# Designing a minibinder against a Tenacibaculum thioredoxin family protein

The target, a thioredoxin family protein from Tenacibaculum: MKNIILTLFFFISTFLNAQKANGIIWHDNIEVSVKRALKENKQVLVYFSGSDWCKPCMELKTKVFDSTFFKKEVENKYVLVNIDFVLDRKKLTKEHLEYIEKSAEKYNEKGAFPLVIILSKKGKVIQSIDGYKSETAEYYVNTYLK

The starting design, a 64-residue minibinder: DREEIREVFEQLEKEIKRLGPDSEEARRMIKYMKEKYKEADFSDSKEIGELLIMMFRFIRKLRQ

Here is the predicted structure of the unmutated complex.
Amino acid sequence: MKNIILTLFFFISTFLNAQKANGIIWHDNIEVSVKRALKENKQVLVYFSGSDWCKPCMELKTKVFDSTFFKKEVENKYVLVNIDFVLDRKKLTKEHLEYIEKSAEKYNEKGAFPLVIILSKKGKVIQSIDGYKSETAEYYVNTYLK
Amino acid sequence: DREEIREVFEQLEKEIKRLGPDSEEARRMIKYMKEKYKEADFSDSKEIGELLIMMFRFIRKLRQ
């Protein structure tokens, strides 16, 4: 009886560790993510980027979004969405290209890159952070995302 | 890369021309975008972003 209990405990611990190795998830659809945020009682962070041309976007990603500080502080607060305006149009389907164009018409009319917006779980814009000033992850999260 | 960026803007210009201008507003917008495209500093991410959004918005208008 004692050996069976130890085996079950070890199996459960192994399963939980595998789930923790998945890392942070960035979605590519705002409307789906708002529905998810409502279910999970979270807000939505939408990141408008240009991964193959926007240098300050790349800097924001490497200094803030890829940091362990950002992941720890935001994973329970936000559903994360990246709307990536790639210049290499062969990377995306026509449908997805139309989607990113449509999303920018609604949320990024002036063409700011990077642009970070915070949506409520009902899809209302709460906050807008235009650009990146090379802030540290701690400063960025504590200043804009609390 | 400047050549990849230039190729994308050339493709967008071709799409705008293919959709065809049916109004004075469309003709003025095409002329304006061609001038901005020729003048753009492609090392400036802000200019790239603004031009991309303008061209995409205009393409969506022409498709309506």
């Amino acid at each position: 009886m004692k050996n069976i209990i130890l085996t079950l405990f070890f199996f459960i611990s192994t399963f939980l560790n595998a789930q923790k190795a998945n890392g942070i998830i960035w979605h590519d659809n705002i409307e789906v993510s708002v529905k998810r945020a409502l279910k999970e009682n979270k807000q939505v962070l939408v990141y408008f980027s240009g991964s193959d041309w926007c240098k300050p976007c790349m800097e924001l990603k490497t200094k803030v979004f890829d940091s362990t500080f950002f992941k720890k502080e935001v994973e329970n607060k936000y559903v994360l969405v990246n709307i990536d305006f790639v210049l290499d149009r062969k990377k995306l389907t026509k449908e997805h290209l139309e989607y990113i164009e449509k999303s920018a018409e609604k949320y990024n009319e002036k063409g700011a890159f990077p642009l970070v917006i915070i949506l409520s779980k009902k899809g209302k814009v709460i906050q807008s952070i235009d650009g990146y000033k090379s802030e540290t992850a701690e400063y960025y999260v504590n200043t804009y995302l609390k | 890369d400047r050549e990849e960026i230039r190729e994308v803007f050339e493709q967008l210009e071709k799409e705008i021309k293919r959709l065809g201008p049916d109004s004075e507003e469309a003709r003025r917008m095409i002329k304006y975008m061609k001038e901005k495209y020729k003048e753009a500093d492609f090392s400036d991410s802000k200019e790239i972003g603004e031009l991309l959004i303008m061209m995409f918005r205009f393409i969506r208008k022409l498709r309506q």

The target's site combines exposed loop residues, including Trp53, Phe85, Leu87, Gly111 and Phe113, with charged helical residues such as Arg89, Glu98, Glu101 and Glu105. The binder lays helix 3 across this surface, while helix 1 reaches the target's Leu87.

All structures and binding effects here come from computation, not experiment. Each candidate is made from, and compared with, the best so far, called the working design.

## 1. D1M+F56I

D1M+F56I is predicted to boost binding and becomes the working design. The binder's Phe56 lies against the target's Phe85, Arg89 and Glu101; the smaller Ile56 keeps Phe85 and Glu101 but leaves Arg89. Position 1, in a loop, has no lasting target contact before or after. Isoleucine may fit more comfortably, but neither edit is tested alone.

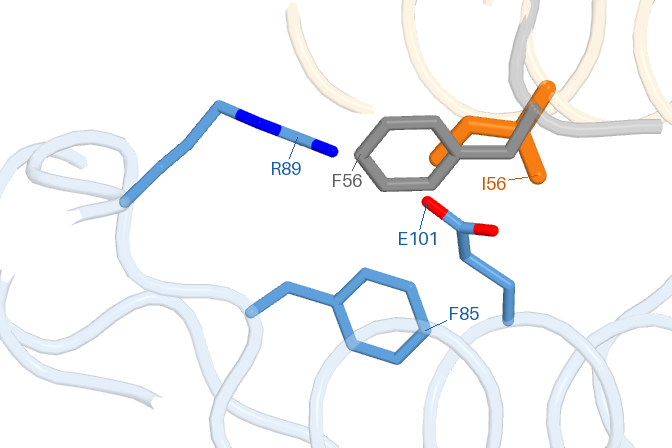
F56I beside target Phe85, Arg89 and Glu101, with the old side chain gray, the new one orange and target residues blue. Dashes in these pictures mark polar contacts in a single prediction; a bond that most other predictions lack is treated as absent in the text.

## 2. L52S

L52S is predicted to diminish binding sharply. In the working design, Leu52 of helix 3 rests against the target's Phe85; with serine, the binder cannot be placed reliably. A small polar group probably covers that aromatic ring poorly.

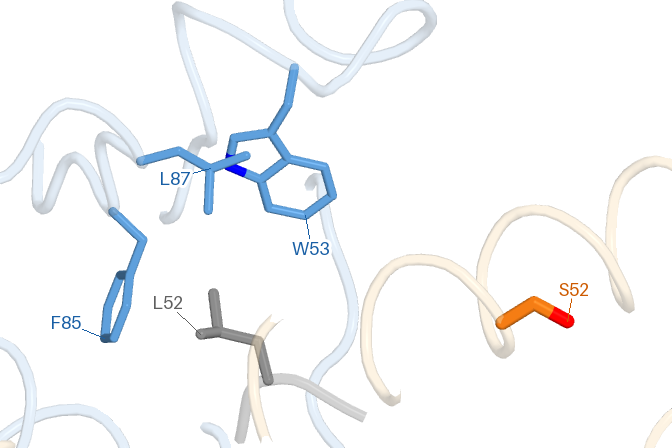
L52S, overlaid on the earlier pose, near target Trp53, Phe85 and Leu87.

## 3. E50M

Predicted binding is essentially unchanged by E50M, which is not kept. Position 50 of helix 3 hydrogen-bonds to the target's Gly111 backbone to backbone, so methionine serves as well as glutamate. A new contact between binder Met1 and target Asp52 brings no evident gain.

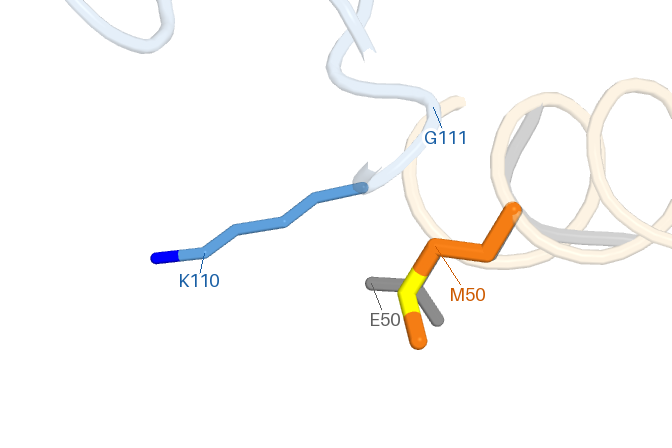
E50M beside target Lys110 and Gly111.

## 4. Q11E

Q11E is predicted to boost binding greatly and is carried forward. Gln11, on helix 1, has no persistent partner, whereas Glu11 forms a salt bridge with the target's Arg89. The binder's Val8 now meets Arg89 too. Glutamate is about the size of glutamine, so the added negative charge is the likely source of the gain.

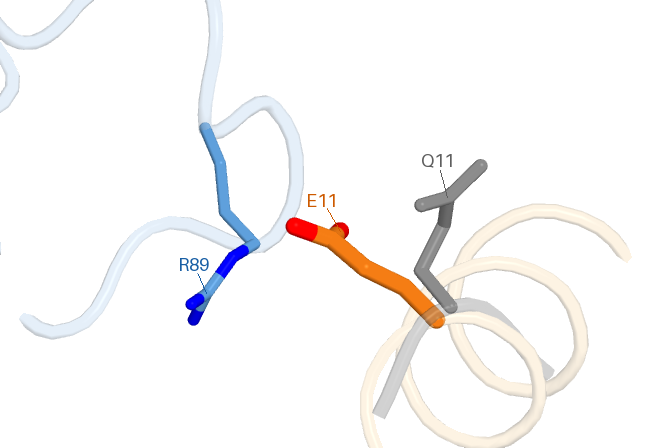
Q11E beside target Arg89.

## 5. I53S

With I53S, predicted binding diminishes steeply. Ile53 of helix 3 nestles among the target's Phe85, Gly111 and Phe113, and the serine variant has no dependable pose. Serine presumably leaves this hydrophobic patch unfilled.

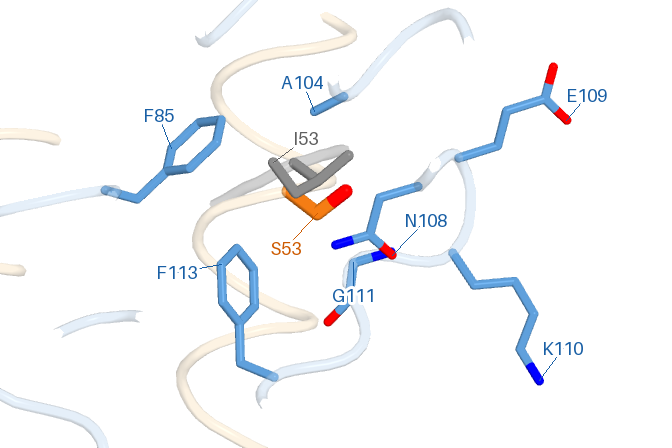
I53S, overlaid on the earlier pose, with target residues including Phe85, Gly111 and Phe113.

## 6. S45A

S45A is predicted to diminish binding greatly. Like serine, alanine at this helix 3 position touches the target's Trp53, Cys54 and Pro56, yet the distant salt bridge from binder Glu11 to target Arg89 disappears. Local contacts do not explain the loss. Ser45 hydrogen-bonds to the target backbone in the starting design, so its hydroxyl may help position the binder.

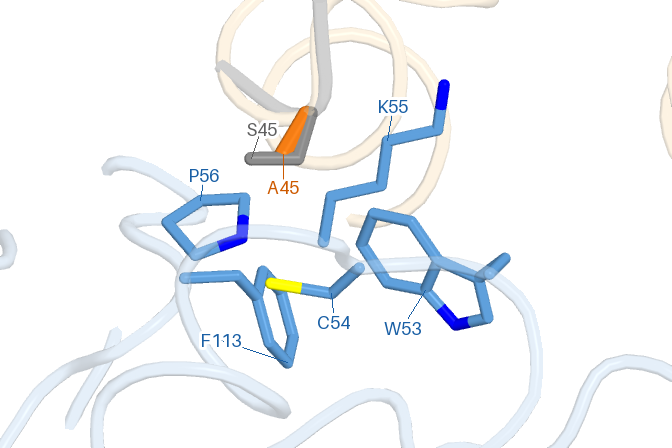
S45A beside target Trp53, Cys54, Lys55, Pro56 and Phe113.

## 7. E11Y

A large drop in predicted binding follows E11Y. The edit removes the carboxylate that pairs with the target's Arg89, and the docking becomes uncertain. Both neutral residues seen here, glutamine and tyrosine, fare much worse than glutamate, which points to a need for charge.

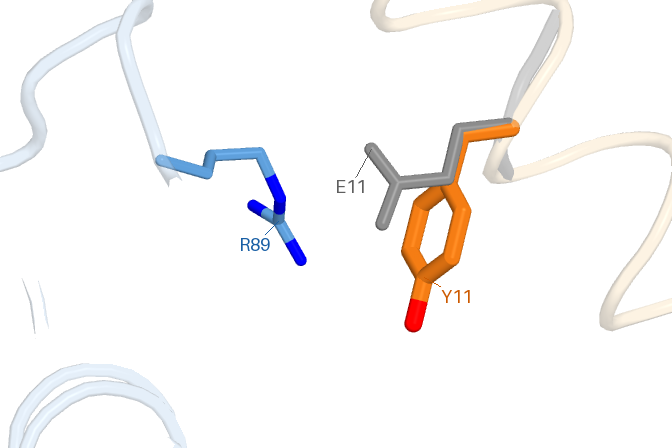
E11Y, overlaid on the earlier pose, near target Arg89.

## 8. K46H+R60E

Together, K46H+R60E are predicted to diminish binding severely, and no reliable complex emerges. On helix 3, Lys46 only grazes the target's Gly111, while Arg60 lies along Glu101, Lys102 and Glu105, forming a salt bridge with the last. Placing glutamate among those acids is the likelier cause, though the edits are not separated.

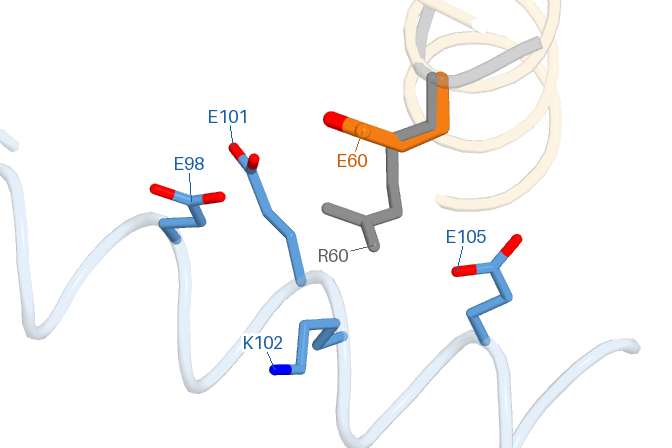
R60E, overlaid on the earlier pose, near target Glu98, Glu101, Lys102 and Glu105.

## 9. I53K+I56W

I53K+I56W is also predicted to diminish binding greatly, leaving the pose in doubt. Both isoleucines lean on the target's Phe85, with Ile53 also reaching Gly111 and Phe113, and Ile56 reaching Glu101. Lysine may bury a charge and tryptophan may crowd the interface; either could be responsible.

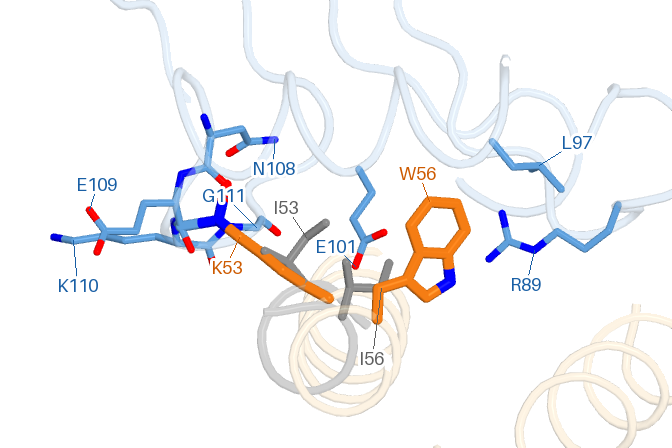
I53K+I56W with target residues including Arg89, Glu101, Glu109 and Gly111.

## 10. I48N

Predicted binding falls far with I48N. Ile48 of helix 3 covers the target's Trp53, and with asparagine the binder finds no convincing placement. A polar amide is probably a poor substitute for a hydrocarbon against the indole ring.

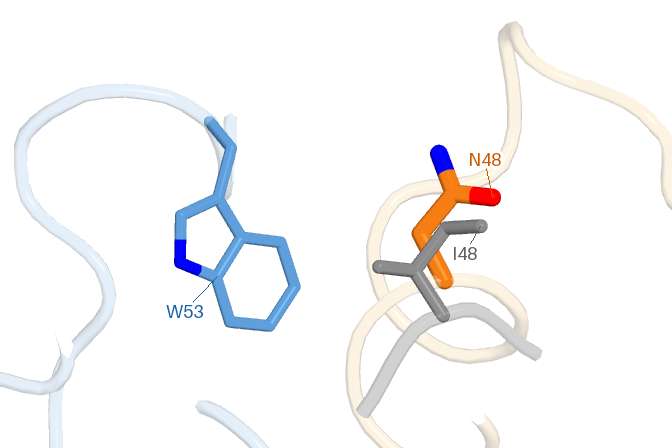
I48N, overlaid on the earlier pose, near target Trp53.

## 11. V8W+R57I

V8W+R57I leaves predicted binding about level and is set aside. Val8 contacts the target's Leu87 and Arg89; Trp8 hydrogen-bonds to the Leu87 backbone and lies against Arg89 and Leu97. On helix 3, Ile57 still touches the target's Glu109 but lacks arginine's hydrogen bond to its backbone.

Elsewhere, binder Glu7 pairs with target Lys90 but approaches the like-charged Asp88, which binder Glu4 now touches, and binder Met1 leaves target Trp53. Gains and losses may cancel.

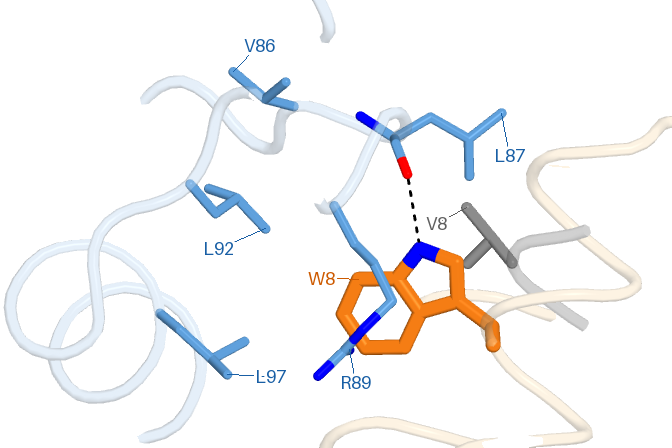
V8W beside target Val86, Leu87, Arg89, Leu92 and Leu97.

## 12. E4F+I48Y

E4F+I48Y is predicted to diminish binding markedly, with no trustworthy pose. Glu4 of helix 1 only brushes the target's Leu87, whereas Ile48 sits on Trp53. Tyrosine may be too bulky there. Together with I48N, this suggests a preference for an aliphatic side chain, although E4F could contribute.

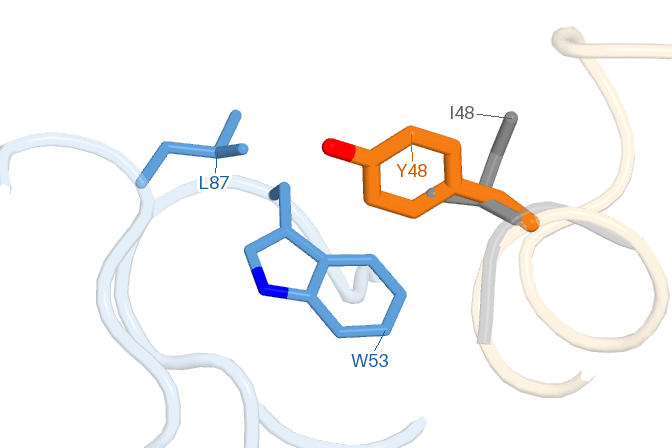
I48Y beside target Trp53 and Leu87.

## 13. G49H

G49H brings a steep fall in predicted binding. Gly49 of helix 3 makes only glancing contact with the target's Trp53, Gly111 and Phe113, yet histidine leaves the binder without a clear placement. Glycine probably lets the helix approach closely, with no room for a ring.

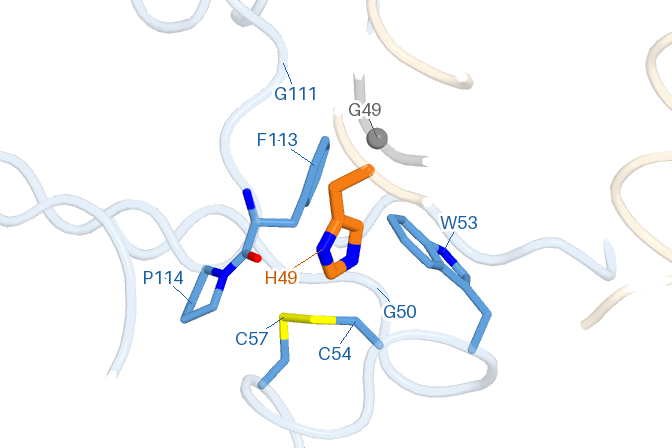
G49H, overlaid on the earlier pose, with target residues including Trp53, Cys54, Gly111 and Phe113.

## 14. E50R

E50R makes no appreciable difference to predicted binding and is not adopted. The backbone hydrogen bond to the target's Gly111 survives the charge reversal, again suggesting that this side chain matters little.

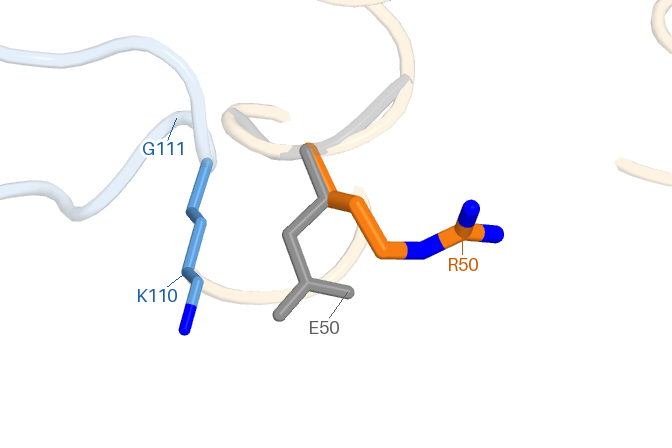
E50R beside target Lys110 and Gly111.

## 15. R57L

R57L is predicted to boost binding, giving a new working design. Leu57 gives up arginine's hydrogen bond to the backbone of the target's Glu109, but keeps touching that residue and adds Glu105. The binder's Ser45 also gains a hydrogen bond to the target's Trp53 backbone.

Leucine may fit well against the glutamates' methylene groups, since even charged residues offer nonpolar surface. Isoleucine brought no net gain here, but it reached only Glu109 and came paired with V8W.

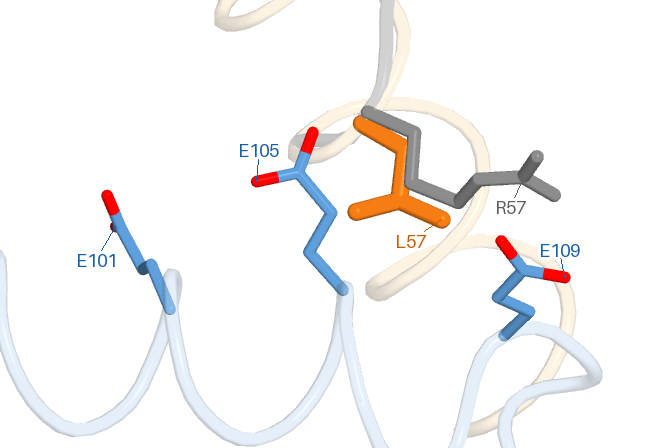
R57L beside target Glu101, Glu105 and Glu109.

## 16. I59K

I59K is predicted to diminish binding greatly. Ile59 of helix 3 has no regular target contact. Lys59 forms a salt bridge with the target's Glu101 but also comes near the positive Arg89. Binder Val8 loses target Leu87 and Arg89, and binder Ser45 loses target Cys54, while binder Arg2 and Glu4 find new partners. Repulsion, or the loss of internal packing, may shift the helices.

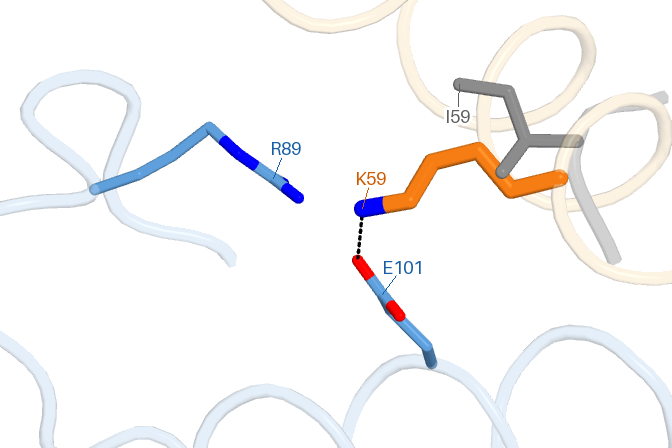
I59K beside target Arg89 and Glu101.

## 17. S23A

Predicted binding diminishes sharply with S23A. Neither residue at this binder loop position engages the target, so direct contacts offer no explanation. Still, binder Val8 loses target Leu87 and Arg89, binder Glu50 loses its bond to target Gly111, and binder Glu4 and Glu7 approach the negative target Asp88. Serine may support the fold, perhaps by capping the next helix.

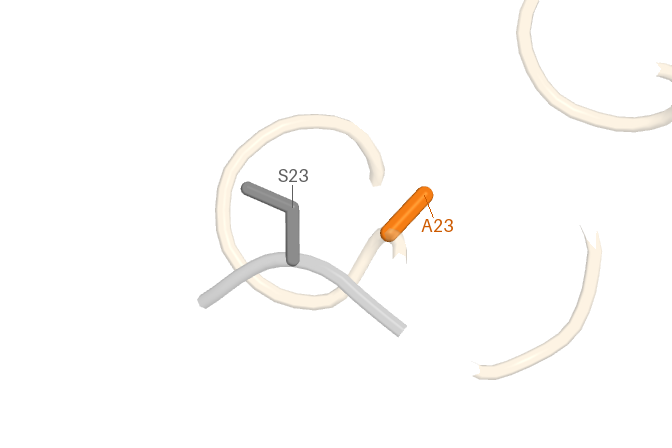
S23A, with no target residue close enough to be drawn.

## 18. V8I+E50K

V8I+E50K is predicted to diminish binding. Ile8 retains valine's contacts with the target's Leu87 and Arg89, while Lys50 only skims Lys110 and Gly111, without the backbone hydrogen bond. This pair alone cannot show which edit is responsible.

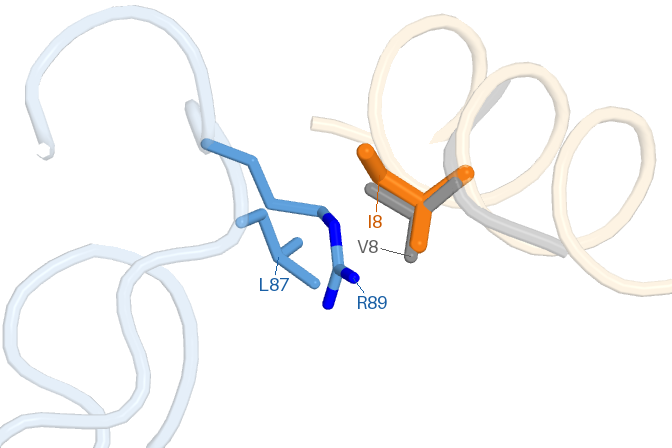
V8I beside target Leu87 and Arg89.

## 19. E50K

By itself, E50K leaves predicted binding much the same and is not retained. Lys50 keeps the backbone bond to the target's Gly111. The previous loss therefore seems to come from V8I, alone or in combination with lysine; its extra carbon may nudge the binder out of place.

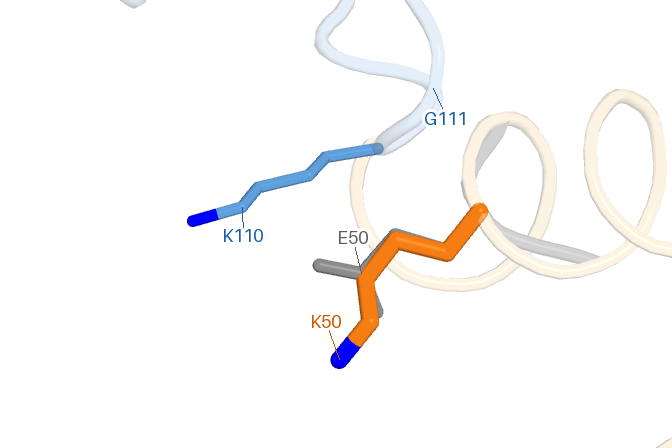
E50K beside target Lys110 and Gly111.

## What the target wants

The best design is candidate 15, carrying D1M+Q11E+F56I+R57L. Its modelled interface is confident, and it is predicted to bind far better than the start.

Its sequence: MREEIREVFEELEKEIKRLGPDSEEARRMIKYMKEKYKEADFSDSKEIGELLIMMILFIRKLRQ

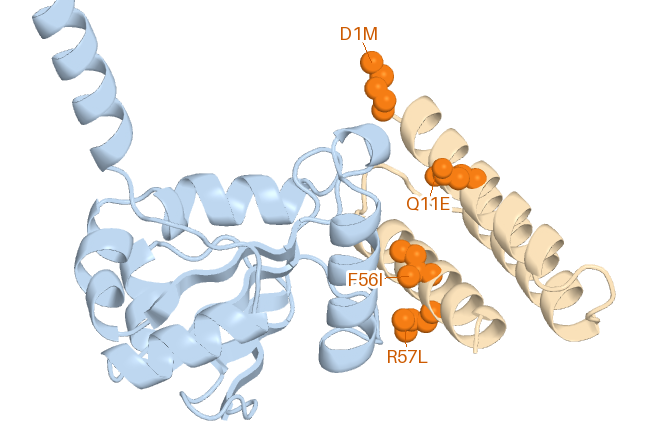
The final complex, with the target pale blue, the binder pale orange and side chains that differ from the start as orange spheres.

The predictions favor an aliphatic face on binder helix 3: Ile48 against target Trp53, Ile53 against Phe85 and Phe113, Leu57 along Glu105 and Glu109, and, less certainly, Ile56 against Phe85 and Glu101. Binder Leu52 is worth keeping too. Binder Gly49 appears to supply clearance, and Ser45 hydrogen-bonds to the backbone of target Trp53 and Lys55. On helix 1, Ile5 and Val8 cover the target's Leu87.

Around this face, the predictions favor complementary charges: binder Glu11 for target Arg89, and binder Arg60 for target Glu98 and Glu105. Binder position 50 bonds through its backbone and accepts varied side chains.

They disfavor polar replacements at binder positions 48, 52 and 53, bulk at 49, lysine at 59, and probably isoleucine at 8 and an acid at 60. They also favor retaining both Ser45 and the remote Ser23, where even alanine is predicted to cost much binding.